Side-chain swaps in a minibinder against an IS200-like transposase

The target is a transposase IS200-like domain-containing protein.

Target sequence: MDYQHTQNKVYLINYHLIWCPKRRKKVLTGDIKTRLEQIINEVAEQKEIRILALEVMPDHIHIFVSSHPNILIHNLIKAFKRRSSNLLRKEFPELLKLPSLWTHSYFVSTAGNVSSETIQKYIEAQNKQ

Starting minibinder: EEDEEEDEEEELKDMLPLKNIMLSKVRKILKKRIKKNNNNGGFTTIIYMVRDPGDYDDDDDDDDDDDDDDDEIVEKYVVEVEAQ

Folding the sequences together gives this model.
């Protein structure tokens, strides 16, 4: 068996992710916003995920990411939410007034570049029993 | 867990305004792809609203447990952008 090269075809899936703080409170401002951006970038680097765009608004966050198919998108989202909630609530005690930093929900969509059929099956499989 | 149903209703109120934000972003990108590729058809995609009942506040690691797959697709929104 002579195997010199692994292939190099498209492995990346682009996702739009949007979620918000509990009660959609406008807390993602000032130093909290700056710190949140740092945390998101750190998690992405650790997971080897490329952030194509990151937009933090006072009451929501939008992340446009390029991710390898073997990373389950819900695990990536959990990593973003868990790490940021943990650090931000420790560093900014005013966030402890909320029962949790983030909602349990998020919006996800592809960039429309790949068969939505493939992505749909992937997302639905994550939600299947 | 007994408050889970009320929490879901309040969470929908929190999330619904974000639907329009997501629609706007997705449509914008699809319109750019239509123009860039000189595509005379159009694009369709789906926006999913997903609920993840995990607790985000109580750990300092990110992958040390069995991931239970109880995420739930709450809504699907079909987005169609037509070529111009």
């Amino acid at each position: 068996m002579d195997y010199q090269h692994t292939q190099n075809k498209v492995y990346l899936i682009n996702y739009h992710l949007i979620w918000c703080p509990k009660r959609r409170k406008k807390v993602l401002t000032g130093d909290i916003k700056t710190r949140l951006e740092q945390i998101i970038n750190e998690v992405a680097e650790q997971k080897e995920i490329r952030i194509l765009a990151l937009e933090v608004m006072p009451d929501h966050i939008h992340i446009f990411v390029s991710s390898h198919p073997n990373i389950l998108i819900h695990n990536l989202i959990k990593a973003f939410k868990r790490r940021s909630s943990n650090l931000l609530r420790k560093e900014f005690p005013e966030l402890l007034k909320l029962p949790s930093l983030w909602t349990h929900s998020y919006f996800v969509s592809t960039a429309g570049n790949v068969s939505s059929e493939t992505i749909q099956k992937y997302i639905e499989a994550q939600n299947k029993q | 867990e007994e408050d889970e149903e009320e929490d879901e209703e309040e969470e929908l109120k929190d999330m619904l305004p974000l639907k329009n934000i997501m629609l706007s972003k997705v449509r914008k990108i699809l319109k750019k792809r239509i123009k860039k590729n000189n595509n005379n058809g159009g694009f369709t995609t789906i926006i999913y609203m997903v609920r993840d009942p995990g607790d985000y506040d109580d750990d300092d690691d990110d992958d040390d447990d069995d991931d239970d797959d109880d995420d739930e697709i709450v809504e699907k929104y079909v987005v169609e952008v037509e070529a111009q």

Every structure and binding effect described here is computed, and none is measured.

The first variant changes the binder's Met22 to Phe, Tyr56 to Phe and Asp67 to Ser. In silico, its affinity declines relative to the starting design, which remains the parent. In the binder's helix, Phe22 keeps methionine's contacts with the target's His16, Ile18, Phe107 and Val108 and adds Ser109. Both loop swaps let go of the target's Lys78: Phe56 stops packing against it, and neutral Ser67 cannot keep the salt bridge. That may be the cost, though no swap is isolated.

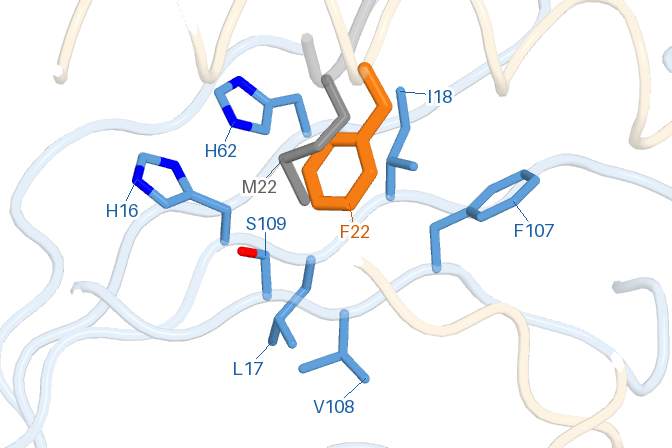
Met22 to Phe near the target's His16, Ile18 and Phe107, with the old side chain gray, the new one orange and target residues blue. Dashes in these pictures mark polar contacts in a single prediction; only those that persist from model to model count as bonds in the text.

Next come Glu10 to Ile, Leu18 to Asn, Ile47 to Phe and Asp52 to Trp. Basically, these push predicted binding sharply downward. No reliable pose emerges, so only the old contacts offer clues. The binder's Leu18 sits against the target's Ile18, Trp19 and Phe107, a greasy patch that probably suits asparagine poorly. The other swaps include added bulk at 47 and 52, on the binder strand that pairs with the target's sheet.

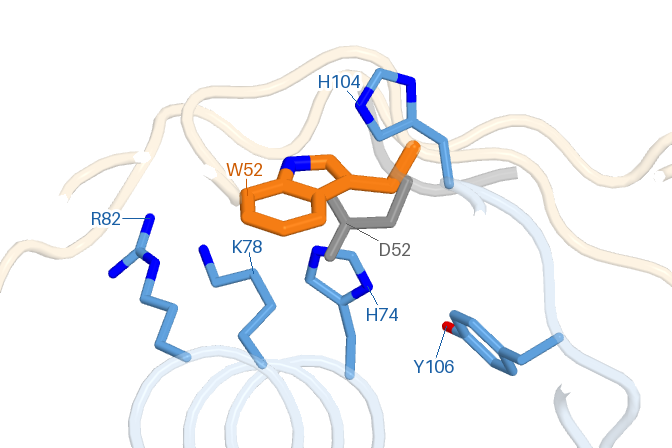
Asp52 to Trp near the target's Lys78, His104 and Tyr106.

Thr45 to Ala, on that same binder strand, earns a predicted improvement over the parent. Threonine only grazes the target's Ser109, Thr110 and Ser116, and alanine makes no lasting contact. Farther along, the binder's Asp52 gains a salt bridge to the target's Lys81 and a hydrogen bond to the Ser105 backbone. Perhaps the smaller side chain lets the strand settle. This variant becomes the parent.

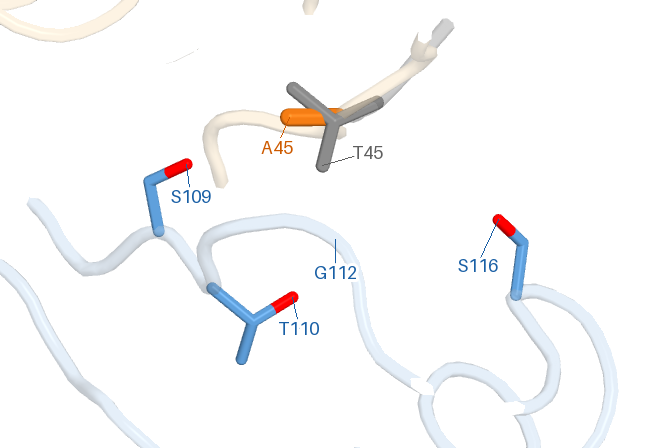
Thr45 to Ala near the target's Ser109, Thr110 and Ser116.

The model suggests that Lys19 to Tyr, Ile47 to Gln and Asp52 to Met together greatly loosen binding. Again there is no trustworthy pose. In the parent, the binder's Lys19 and Ile47 rest on the target's Phe107 from helix and strand respectively. Glutamine brings a polar group to that ring, and methionine cannot form Asp52's salt bridge, but the blame cannot be divided.

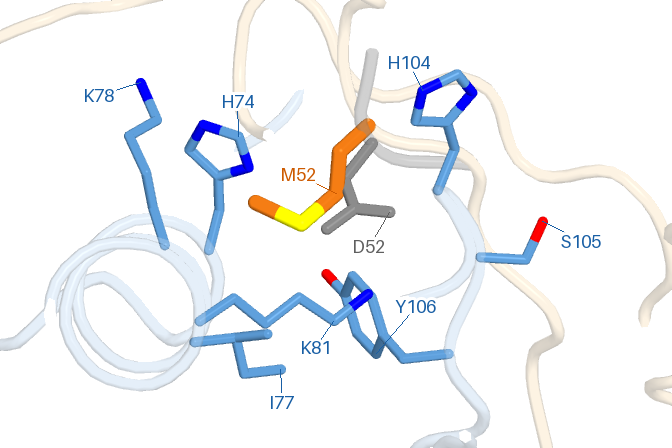
Asp52 to Met near the target's Lys81, His104 and Tyr106.

Modeling suggests that with Asp52 to Thr alone, the binder roughly retains its affinity. Threonine gives up the salt bridge to the target's Lys81 but keeps the backbone pairing with His104. The charge therefore looks dispensable, and its loss alone is unlikely to explain the earlier collapses. The parent keeps Asp52.

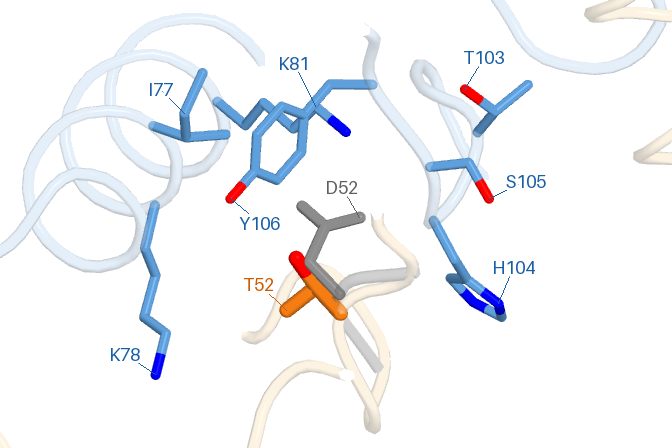
Asp52 to Thr near the target's Lys81, His104 and Tyr106.

What Ile21 to Phe, Lys25 to Thr, Asp52 to Ser and Glu72 to Asp do, basically, is cut predicted binding steeply. The pose shifts. In the binder's helix, Phe21 still meets the target's His60, but short, neutral Thr25 loses the Glu55 salt bridge and the packing on Ile18. On the binder's strands, Ser52 stays paired with the target's His104 and Asp72 just brushes His74. Since threonine is tolerated at 52, the helix swaps are likelier suspects.

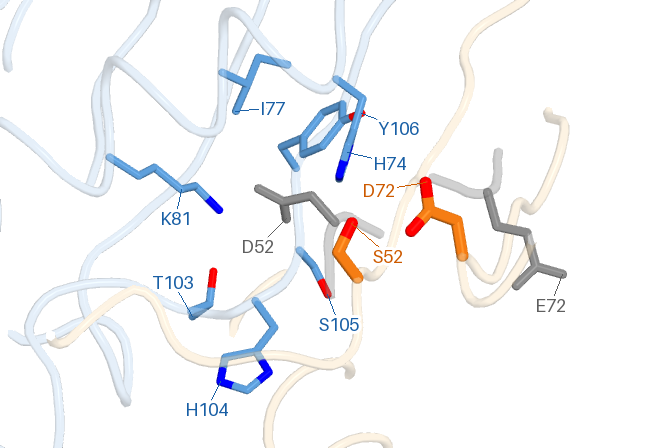
Asp52 to Ser and Glu72 to Asp near the target's His74, Lys81 and His104.

With Glu11 to Val, Ile29 to Phe, Arg51 to His and Asp69 to Gln, affinity in silico is on par with the parent, which stays. The binder's Val11 cannot keep glutamate's hydrogen bond to the target's His104 backbone, but His51 supplies one from the strand, possibly compensating. Farther along the helix, Phe29 trades the target's His16 for Phe64, while Gln69 in the loop makes no steady contact.

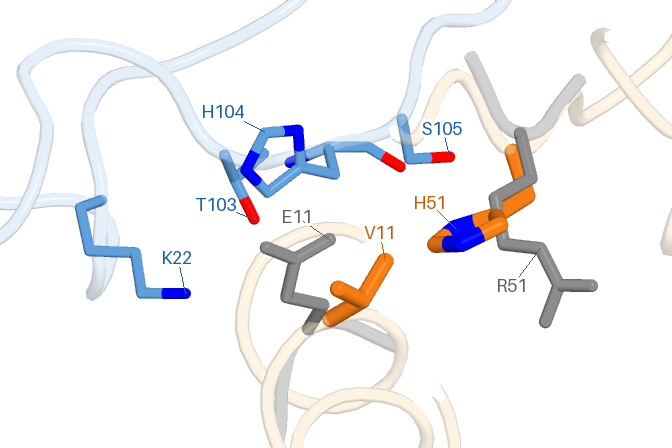
Glu11 to Val and Arg51 to His near the target's Thr103, His104 and Ser105.

Thr44 to Asn nudges nothing into place: basically, it pushes predicted binding downward. Neither side chain at this binder strand position holds on to the target, so direct contacts don't explain the result. Asparagine favors strands less than threonine does, which might unsettle the pairing nearby. Among the indirect losses is the binder's Tyr48 packing against the target's Ile123.

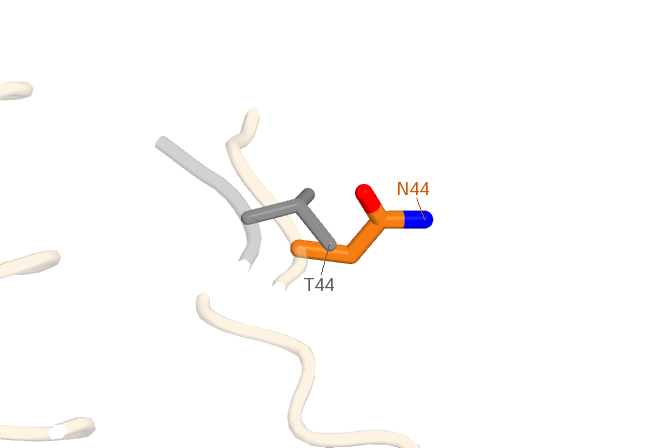
Thr44 to Asn, with no target residue near enough to draw.

For Ile21 to Arg, Lys25 to Arg and Leu30 to Arg, all in the binder's helix, the computed verdict is a large decline from the parent. Arg21 still touches the target's His60, and Arg25 keeps the Glu55 salt bridge and hydrogen-bonds to His62, though it leaves Ile18. Position 30 has no steady target contact either way. These contacts say little about so large a drop; replacing hydrophobic residues with clustered charges may disturb the binder's own packing.

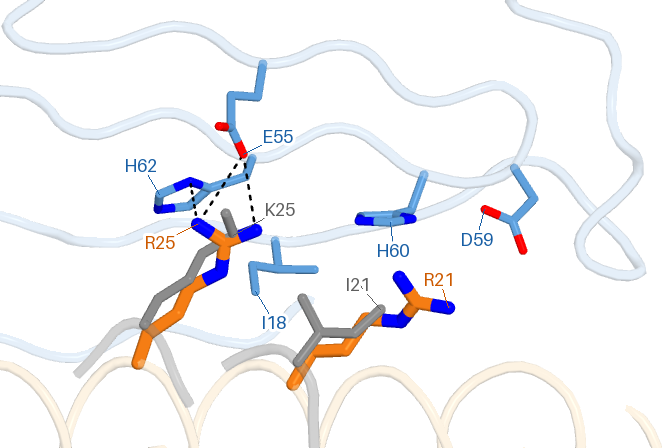
Lys25 to Arg and Ile21 to Arg near the target's Glu55, His60 and His62.

The modeled complex suggests that Glu11 to Ala, Arg33 to Asn and Asp57 to Gln leave binding essentially unchanged. The binder's Ala11 loses the hydrogen bond to the target's His104, while Asn33, far along the helix, gains one to the Gly112 backbone. In the loop, Gln57 only skims the target's Arg89. Glutamate at 11 again looks replaceable, and the parent stands.

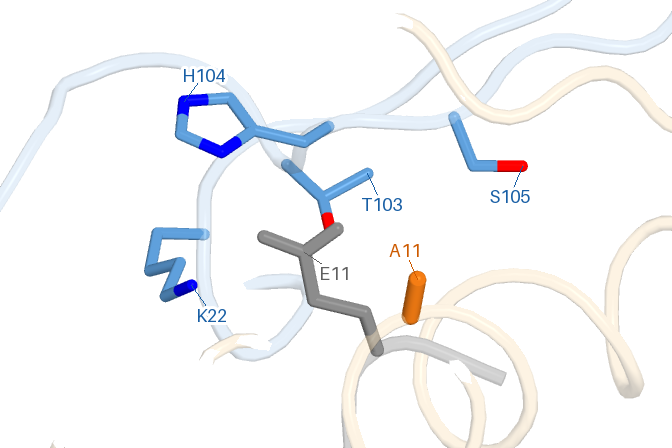
Glu11 to Ala near the target's Thr103, His104 and Ser105.

Modeling suggests that with Asp7 to Glu, Glu11 to Asp, Arg33 to Lys and Met49 to Tyr, the binder gains affinity. On neighboring turns of its helix, the lengthened Glu7 and shortened Asp11 both form salt bridges with the target's Lys22. Lys33 hydrogen-bonds to the target's Gly112 backbone. On the strand, Tyr49 keeps methionine's packing against the target's Phe107 and adds a hydrogen bond to Ser105. Any of these could help, and all four pass into the new parent.

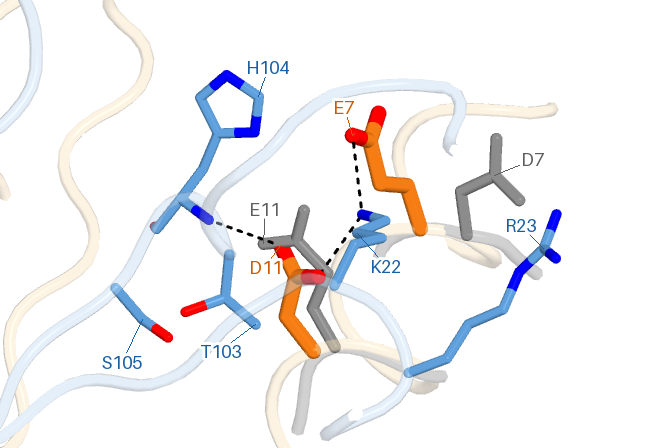
Glu11 to Asp and Asp7 to Glu near the target's Lys22, Arg23 and His104.

What Lys19 to Glu does, basically, is reduce predicted binding. Both side chains reach from the binder's helix to the target's Phe107, so the local contacts offer no clear explanation. Lysine's longer hydrocarbon stem and positive charge may suit an aromatic ring better, particularly in a binder already rich in acids.

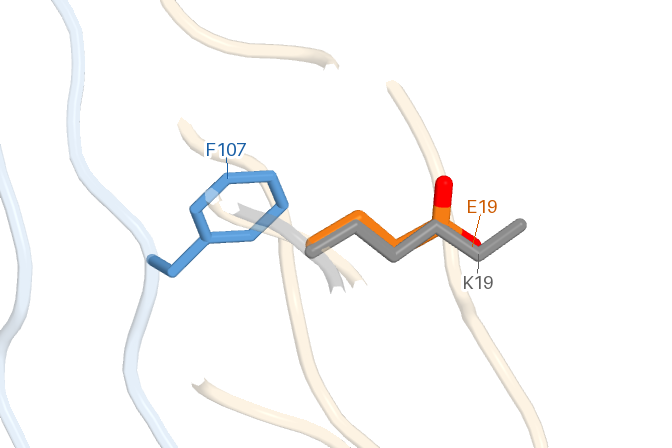
Lys19 to Glu beside the target's Phe107.

In silico, affinity falls below the parent's with Asp11 to Tyr, Val50 to Trp, Asp71 to Gln and Ile73 to Tyr. The binder's Tyr11 loses the salt bridge to the target's Lys22, although its neighbor Glu10 steps in. On the strands, Trp50 keeps its backbone pairing with the target's Tyr106, but both it and Tyr73 leave the target's Ile123 for other residues. In the loop, Gln71 drops a hydrogen bond to the target's Tyr106. The bigger rings may simply fit less well.

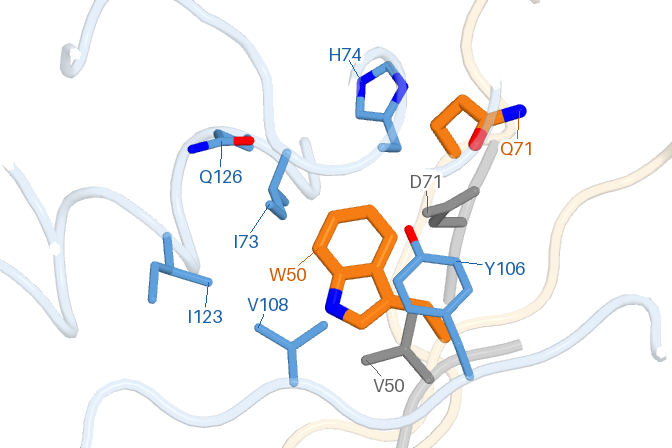
Val50 to Trp and Asp71 to Gln near the target's His74, Tyr106 and Ile123.

Basically, Ile29 to Thr, Gly54 to Val and Asp55 to Ala push predicted binding upward. In the binder's helix, Thr29 stays against the target's Ala111 and adds a hydrogen bond to His16, which isoleucine's side chain cannot make. In the loop, Val54 keeps the backbone bond to the target's His104 and gains packing against Lys78, while Ala55 makes only glancing contact. The credit cannot be split, and the trio carries forward as the parent.

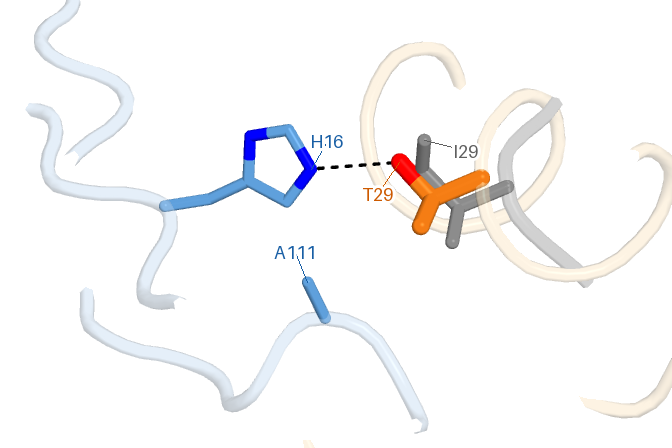
Ile29 to Thr near the target's His16 and Ala111.

For Asp14 to Phe, the computed affinity shows no real departure from the parent. In the binder's helix, aspartate hydrogen-bonds to the target's loop at Arg23 and Arg24, whereas phenylalanine lies against those arginines. Packing may make up for the lost polar bonds. The parent keeps Asp14.

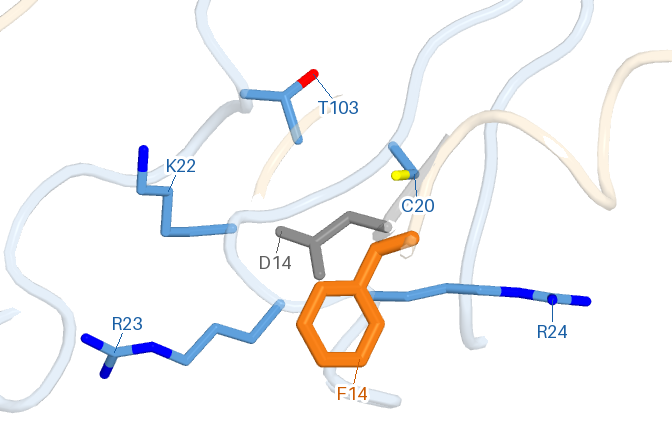
Asp14 to Phe near the target's Arg23, Arg24 and Thr103.

The modeled complex suggests that Tyr48 to Trp loosens binding. On the binder's strand, tryptophan preserves the backbone pairing with the target's Val108 and the packing on Ile119 and Gln120. It lacks tyrosine's hydroxyl, however, and the hydrogen bond to the target's Ser116 backbone disappears. The binder's Ile73 and Lys76 also lose the target's Gln120, so the larger ring may crowd its neighbors.

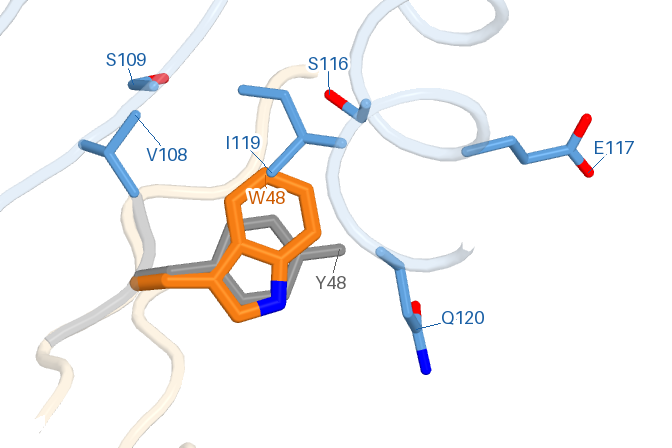
Tyr48 to Trp near the target's Val108, Ser116, Ile119 and Gln120.

The best design overall is the parent carrying Glu7, Asp11, Thr29, Lys33, Ala45, Tyr49, Val54 and Ala55. It is predicted to bind far better than the start, with a confidently modeled interface.

Final minibinder: EEDEEEEEEEDLKDMLPLKNIMLSKVRKTLKKKIKKNNNNGGFTAIIYYVRDPVAYDDDDDDDDDDDDDDDEIVEKYVVEVEAQ

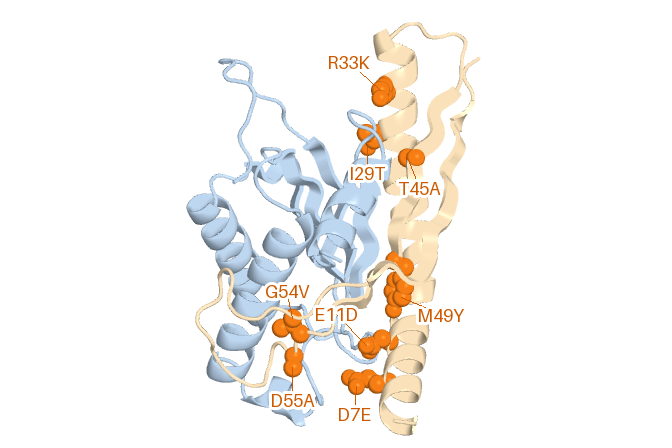
The final complex, with the target pale blue, the binder pale orange and side chains that differ from the start as orange spheres.

For this target, the predictions favor a binder strand whose backbone at 48, 50 and 52 pairs with the target's Val108, Tyr106 and His104. Along that strand they prefer Thr over Asn at 44, Ala over Thr at 45 and Tyr over Trp at 48, while 52 accepts Asp or Thr. Beside it, a helix lays hydrophobic Met15, Leu18, Ile21 and Met22 across the target's surface around Ile18 and Phe107, with Lys preferred over Glu at 19.

Around that core, the favored design matches the target's polar groups: acids at binder positions 7 and 11 for Lys22, lysine at 25 for Glu55, threonine at 29 for His16 and tyrosine at 49 for Ser105. Its Val54 packs on the target's Lys78. These choices were tested only in combination, and positions 11 and 14 look forgiving. The same caveat covers what the predictions discourage: polar replacements at 18 and 47, clustered arginines in the helix and bulky rings at 50 and 52.